The target is a minor tail protein from unclassified Caudoviricetes.

Target sequence: MATRTDKRKSFLHGVFVTAMEGGIGYWSVAEEYHWSLGDGMTGVRVPDDDIDGFYAVLESAEDDWGVEEAFVAETGEVQPITETQSLRLDIAVIERGVNLLVDKVIAATKSEDPSAPFSRTYLRQFVQAWLSDGDDGDYDADVADMVAQLGLFGEVVYA

Starting binder: GLKEAVESVLGSQVYKDKFNDFINSVINFLKNHPGESIGHKIFIISLLFKRFIHRFKKEVKKRL

Predicted starting complex, target first:
């Protein structure tokens, strides 16, 4: 399939790191976290030639996940999950979340209803960041959190 | 109850192994990542501690 540009990979990696380091810790616990090439939190080496190989292994910070299914990037499909299984957050999951968020922001903008979900100005700033691979726009850890949840669950589950 | 479950975990070999894993993980991270910023080092250590606490809570639940 079409590969990502280096600039797009860098943008997606930035969203991934922002989610891991500022966004998702209130609903997840990292069993593994690999933010760069080389050894991660557990000593598992990400191969140097796999720049899309950054990932984390997440467990629910609560007793269980609040959903019955999640996206699995290795299969490209939403699949049933158990309440206690680990979930993988990787660049493909982040990209899915970005695409879903952008679609929702565009739909909210077209509705012209200021109370619509995803209608906030700061979300349009994220769309600008996505369209420019980070040259314009802006986002923060709260947006990266939404991206991670959308990528894994297809919806924002935790607030 | 909860007090007995916690005491059982604290006396177990599983706890000792998980605590040693946490300590060794911190040592290995610092050894293998000398160039990381101090802020990022603190953050990763906090993740390792949170992982340890999460693992401890799961062991307690098995004994309730």
């Amino acid at each position: 399939m079409a590969t990502r540009t280096d600039k797009r990979k860098s943008f997606l990696h930035g969203v991934f790191v922002t989610a891991m380091e500022g966004g998702i810790g209130y609903w997840s616990v990292a069993e593994e976290y690999h933010w760069s090439l080389g050894d991660g939190m557990t000593g598992v080496r990400v191969p140097d030639d796999d720049i899309d190989g950054f990932y984390a292994v997440l467990e629910s910070a609560e007793d269980d996940w609040g959903v019955e299914e999640a996206f699995v990037a290795e299969t490209g499909e939403v699949q049933p999950i158990t309440e206690t299984q680990s979930l993988r957050l990787d660049i493909a999951v982040i990209e899915r979340g970005v695409n879903l968020l952008v679609d929702k922001v565009i739909a909210a903008t077209k509705s012209e209803d200021p109370s619509a979900p995803f209608s906030r100005t700061y979300l349009r700033q994220f769309v600008q960041a996505w369209l420019s691979d980070g040259d314009d726009g802006d986002y923060d850890a709260d947006v990266a959190d939404m991206v991670a949840q959308l990528g894994l669950f297809g919806e924002v589950v935790y607030a | 109850g909860l007090k007995e479950a916690v005491e059982s975990v604290l006396g177990s070999q599983v706890y000792k192994d998980k605590f040693n894993d946490f300590i060794n993980s911190v040592i290995n991270f610092l050894k293998n990542h000398p160039g990381e910023s101090i802020g990022h080092k603190i953050f990763i250590i906090s993740l390792l501690f949170k992982r340890f606490i999460h693992r401890f809570k799961k062991e307690v639940k098995k004994r309730l």

Every structure and binding effect described here is computed, and none has been measured.

The first design puts K50P and K58M into the template, the best binder so far. The binder's Lys50 hydrogen-bonds to the backbone of target Gly25 and Ser28, and its Lys58 forms a salt bridge with target Glu59. Predicted affinity falls sharply, and no reliable pose emerges. Both charges are gone, and proline may also distort helix 3.

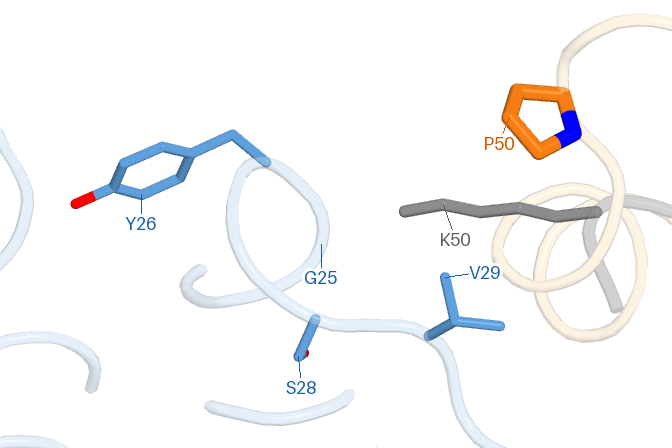
K50P overlaid on the template pose near target Gly25 and Ser28, with the old side chain gray, the new one orange and target residues blue. Only one of the repeated predictions is pictured each time, with dashes for its possible hydrogen bonds; some don't hold up in repeat predictions, and the text doesn't count them.

K50F and H54Y replace that same Lys50 and binder His54, which rests against target Val29 and hydrogen-bonds to Glu59. Relative to the template, the predicted association is much weaker. The binder's placement is uncertain, and either bulky ring could be disrupting these polar contacts.

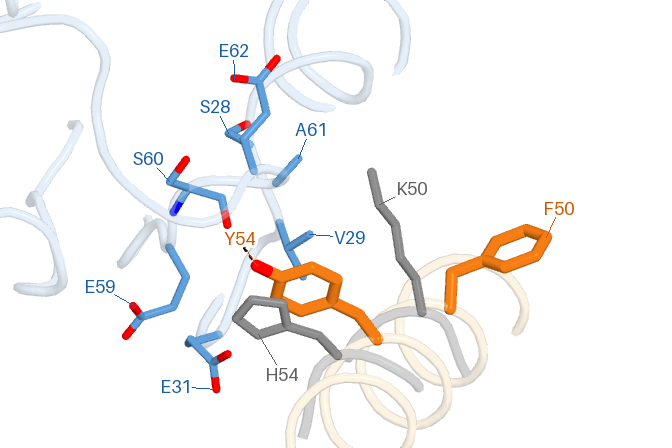
K50F and H54Y near target Ser28, Val29 and Glu59.

I44Q changes binder Ile44, which packs against target Tyr33 and Trp35. With it in place, the binder is expected to bind worse. Gln44 still touches both rings and adds a hydrogen bond to target Glu21, but binder Phe29 loses its packing on Trp35, Glu36 its hydrogen bond there, and Leu47 its contact with target Met41. A polar side chain probably unsettles this hydrophobic patch.

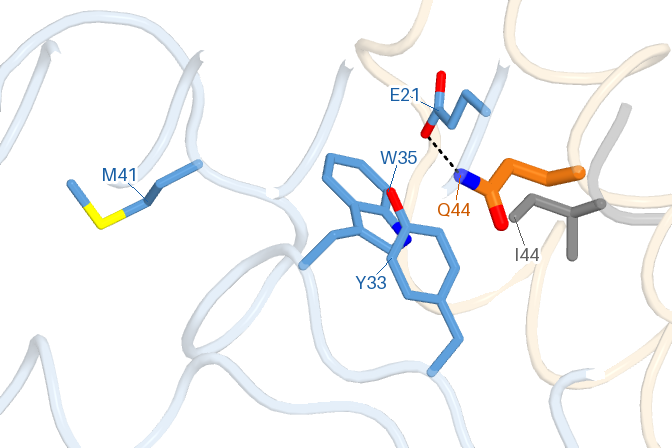
I44Q among target Glu21, Tyr33 and Trp35.

F29K alters a helix 2 residue that lies against target Trp35. There is reason to expect weaker binding. No dependable pose is found, but lysine likely covers the tryptophan less well than a phenyl ring does.

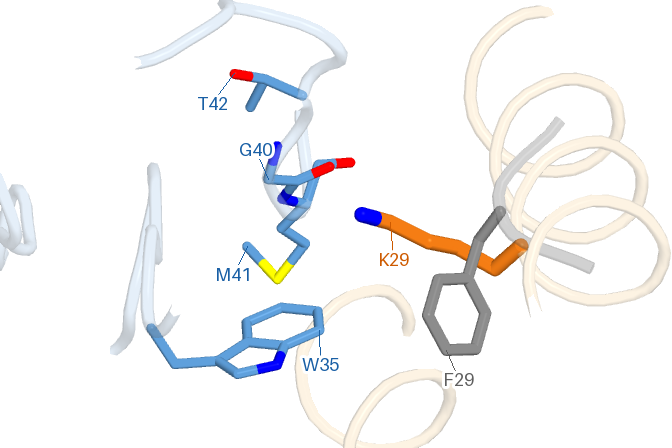
F29K overlaid on the template pose beside target Trp35.

I44L and K58Y change the binder's Ile44, on target Tyr33 and Trp35, and its Lys58, paired with target Glu59. Predicted affinity drops steeply, leaving the pose unresolved. The missing salt bridge or leucine's different branching could be responsible.

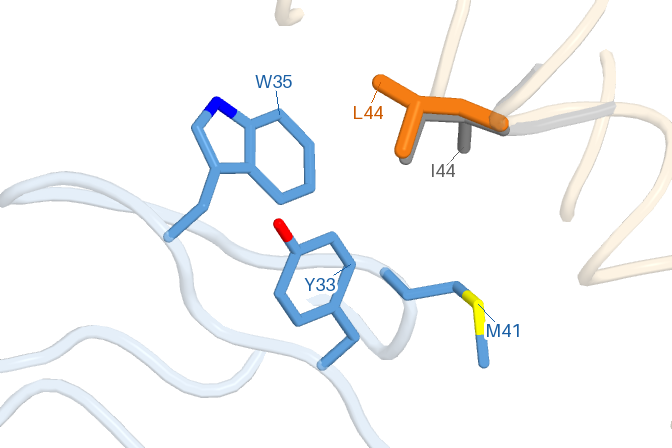
I44L overlaid on the template pose near target Tyr33 and Trp35.

H54R tests the histidine contacting target Val29 and Glu59 on its own. The modelled association is far weaker than the template's, with no settled pose. Although arginine's charge should suit Glu59, the site may need histidine's compact shape.

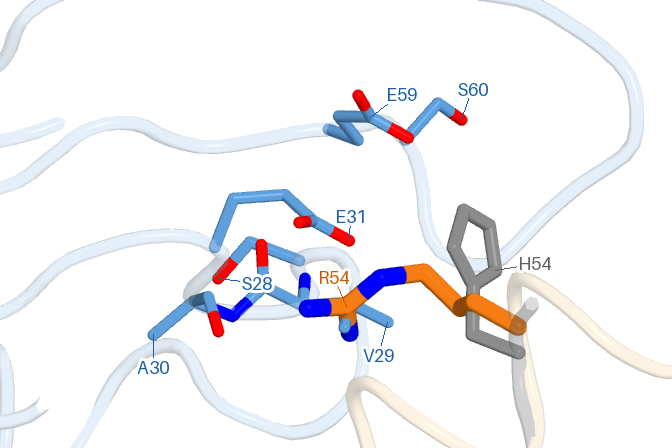
H54R overlaid on the template pose near target Val29 and Glu59.

H40Y replaces binder His40, which hydrogen-bonds to target Glu21 and leans on Trp35. With tyrosine there, the binder is predicted to bind much worse. It cannot be placed reliably, perhaps because the larger, neutral ring is a poor partner for Glu21.

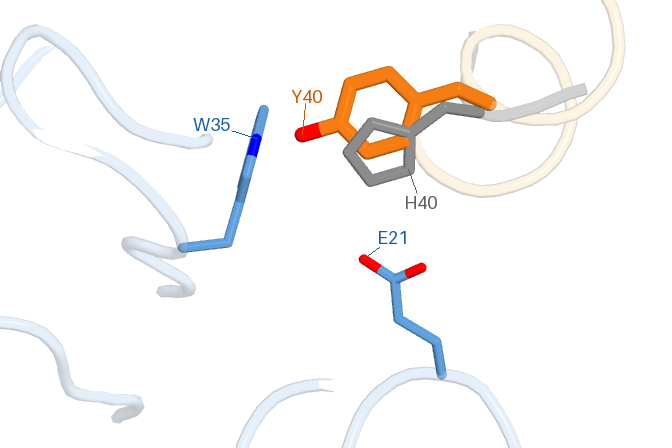
H40Y overlaid on the template pose beside target Glu21 and Trp35.

H33Y and H40K change the binder's loop residue His33, which touches target Trp35, and His40, which contacts Glu21 and Trp35. There is reason to expect stronger binding, and this design becomes the template. Binder Tyr33 stays against Trp35, while Lys40 packs against both of its predecessor's partners and forms a salt bridge with Glu21. Charge pairing and a broader ring could each help. The gain comes even though binder Leu47, Leu48 and Arg51 all lose touch with target Met41.

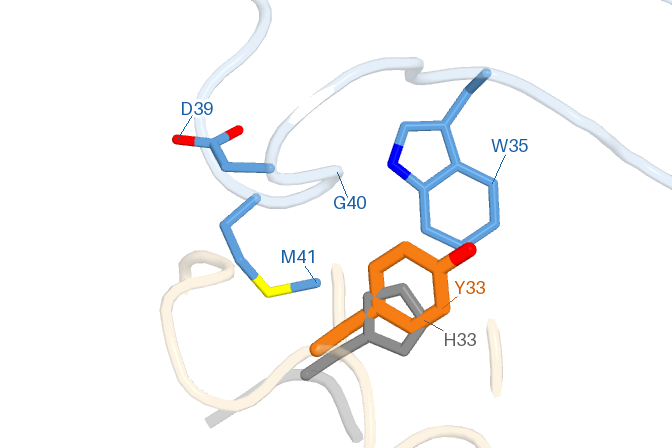
H33Y beside target Trp35 and Met41.

E7K and E36A alter binder Glu7, which sits in helix 1 without a lasting target contact, and loop residue Glu36, which hydrogen-bonds to and packs against target Trp35. Predicted affinity goes down. Neither new residue holds on to the target, so losing Glu36 is the likelier cause, although an indirect effect of Lys7 is possible.

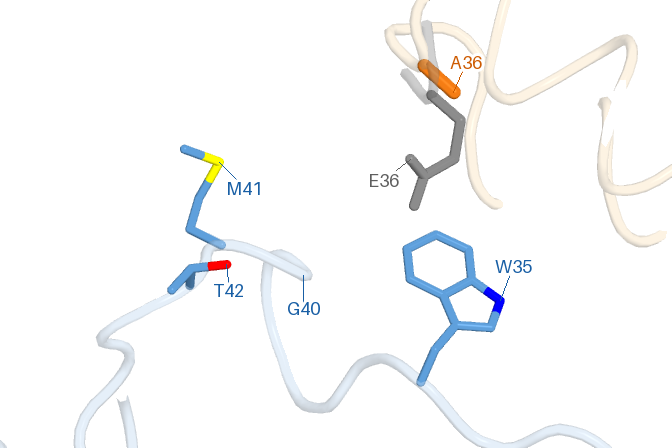
E36A near target Trp35.

K50L changes only the lysine that bonds to the backbone of target Gly25 and Ser28. Relative to the template, the computed association weakens greatly. Leu50 merely grazes target Val29. Like proline and phenylalanine, it has no side-chain hydrogen-bond donor, which suggests that those backbone bonds are an important anchor.

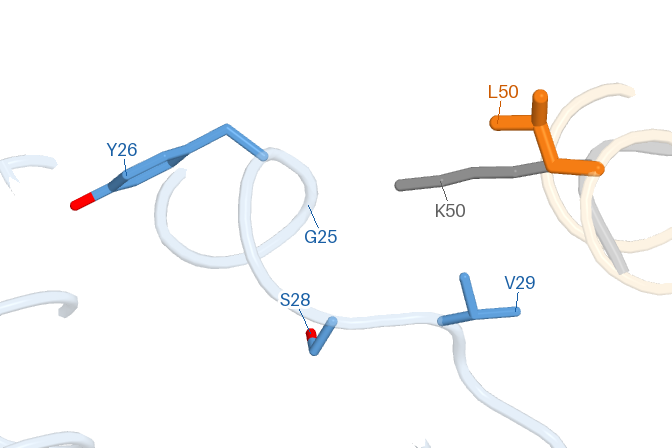
K50L near target Gly25, Ser28 and Val29.

E36F puts a ring in place of the binder glutamate on target Trp35. With this mutation, the binder is expected to bind far worse. No trustworthy pose results, so a neighboring tryptophan evidently does not guarantee that an aromatic residue will fit.

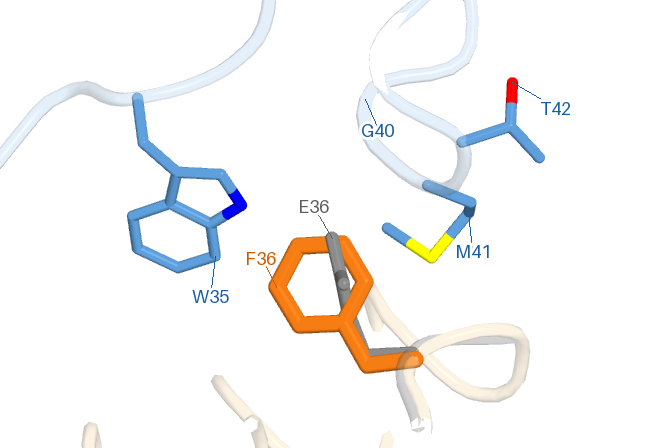
E36F overlaid on the template pose near target Trp35.

E36H gives the same Trp35 contact a smaller, polar ring. There is reason to expect weaker binding. His36 only brushes the tryptophan, apparently unable to match glutamate's flexible reach.

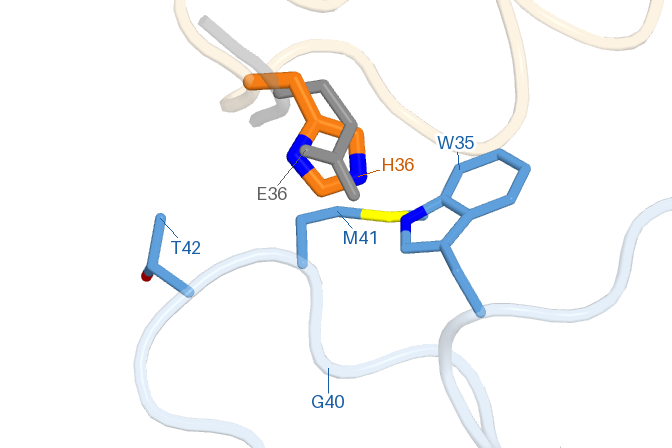
E36H near target Trp35.

E36D and K40R keep both charges while changing binder Glu36, on target Trp35, and Lys40, on Glu21 and Trp35. Predicted affinity declines sharply. Arg40 retains the salt bridge and the Trp35 contact, but Asp36 makes no lasting contact. Binder Leu48 regains target Met41, while Leu47 loses its contact with Ala30. Aspartate may be too short, though arginine's bulk could contribute.

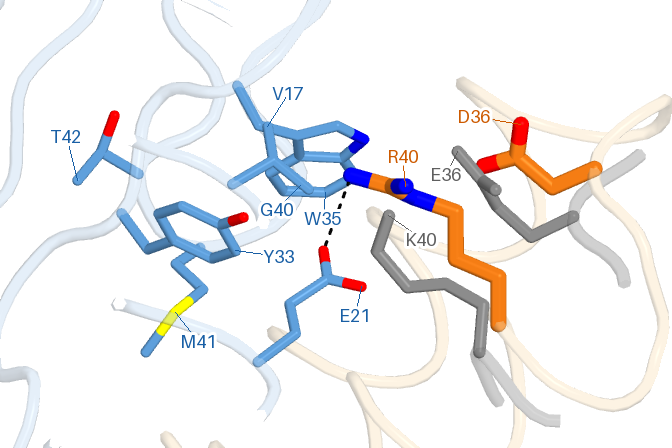
E36D and K40R near target Glu21, Trp35 and Met41.

E36V and R51G replace Glu36, on target Trp35, and binder Arg51, which lies along target Glu31 and hydrogen-bonds to its backbone. The predicted association is much weaker than the template's, and the pose is uncertain. Neither new residue has a polar side chain, and glycine may also loosen helix 3.

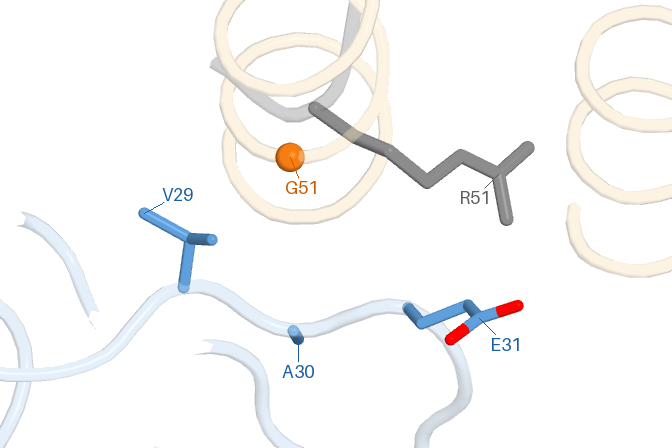
R51G near target Val29, Ala30 and Glu31.

R51I changes the arginine on target Glu31 alone. With isoleucine in place, the binder is predicted to bind much worse and finds no clear pose. As with glycine, losing a long, positive hydrogen-bond donor beside an acidic residue is a plausible cause.

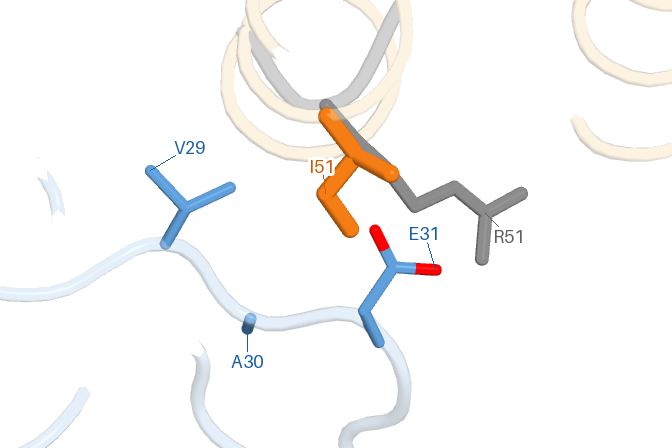
R51I overlaid on the template pose near target Glu31.

Y33H and K40F restore histidine where binder Tyr33 meets target Trp35 and replace the Lys40 paired with target Glu21. There is reason to expect far weaker binding. The pose is unreliable. The mutations are not separated here, but the earlier H40Y result suggests that a large, neutral ring suits position 40 poorly.

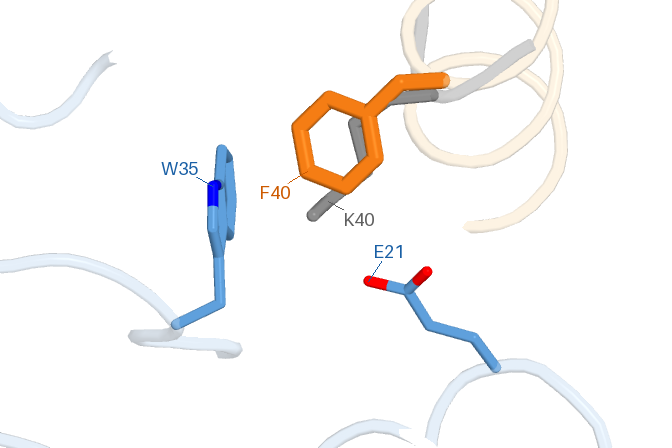
K40F overlaid on the template pose beside target Glu21 and Trp35.

F43R changes binder Phe43, which in the template packs against target Glu21 and Tyr33. Predicted affinity rises greatly, and this design becomes the template. Arg43 gives up the tyrosine contact but still lies against Glu21, now forming a salt bridge with it alongside Lys40. Binder His54 gains packing on target Glu59, while Glu36 loses its hydrogen bond to Trp35 and Leu47 leaves target Ala30. Replacing a nonpolar ring with a positive charge beside the glutamate probably outweighs those losses.

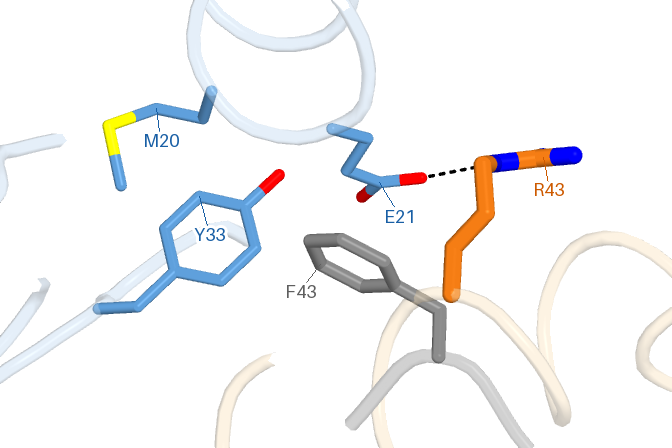
F43R near target Met20, Glu21 and Tyr33.

The best design overall carries H33Y, H40K and F43R. It has a confidently modelled interface and is predicted to bind far better than the starting binder.

Final binder: GLKEAVESVLGSQVYKDKFNDFINSVINFLKNYPGESIGKKIRIISLLFKRFIHRFKKEVKKRL

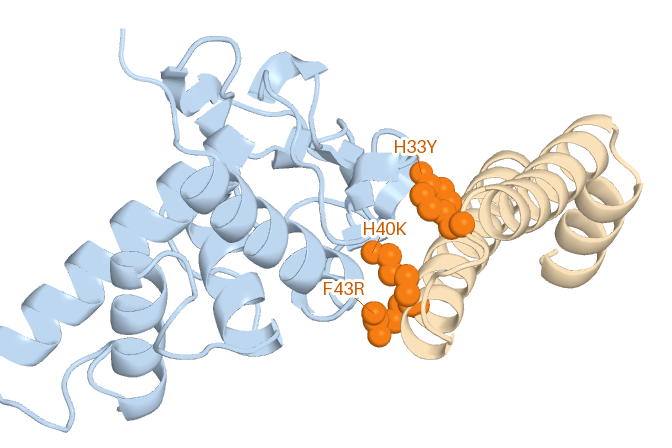
The final complex, with the target pale blue, the binder pale orange and side chains that differ from the start as orange spheres.

The predictions favor a binder that meets this target's acidic residues with positive charges along helix 3. Binder Lys40 and Arg43 pair with target Glu21, and Arg43 has the clearest support because it was introduced alone. Further along, binder Arg55, Lys58 and Lys61 pair with target Glu31, Glu59 and Asp63, respectively, though none was tested singly. Long hydrogen-bond donors, Lys50 and Arg51, are preferred for reaching the target's backbone, and compact His54 for the site beside target Val29 and Glu59.

The target's aromatic patch appears to want ring and hydrocarbon surfaces: binder Phe29 and Tyr33 on Trp35, binder Leu47 on the target's Tyr33, and binder Ile44 on both. Binder Glu36 is worth keeping, since every design replacing it fares worse, but its hydrogen bond is absent from the best design and cannot fully explain that preference. Contact with target Met41 looks dispensable.

The predictions argue against large, neutral rings at binder position 40, nonpolar residues at 50 and 51, larger side chains at 54, and polar replacements at 29 and 44.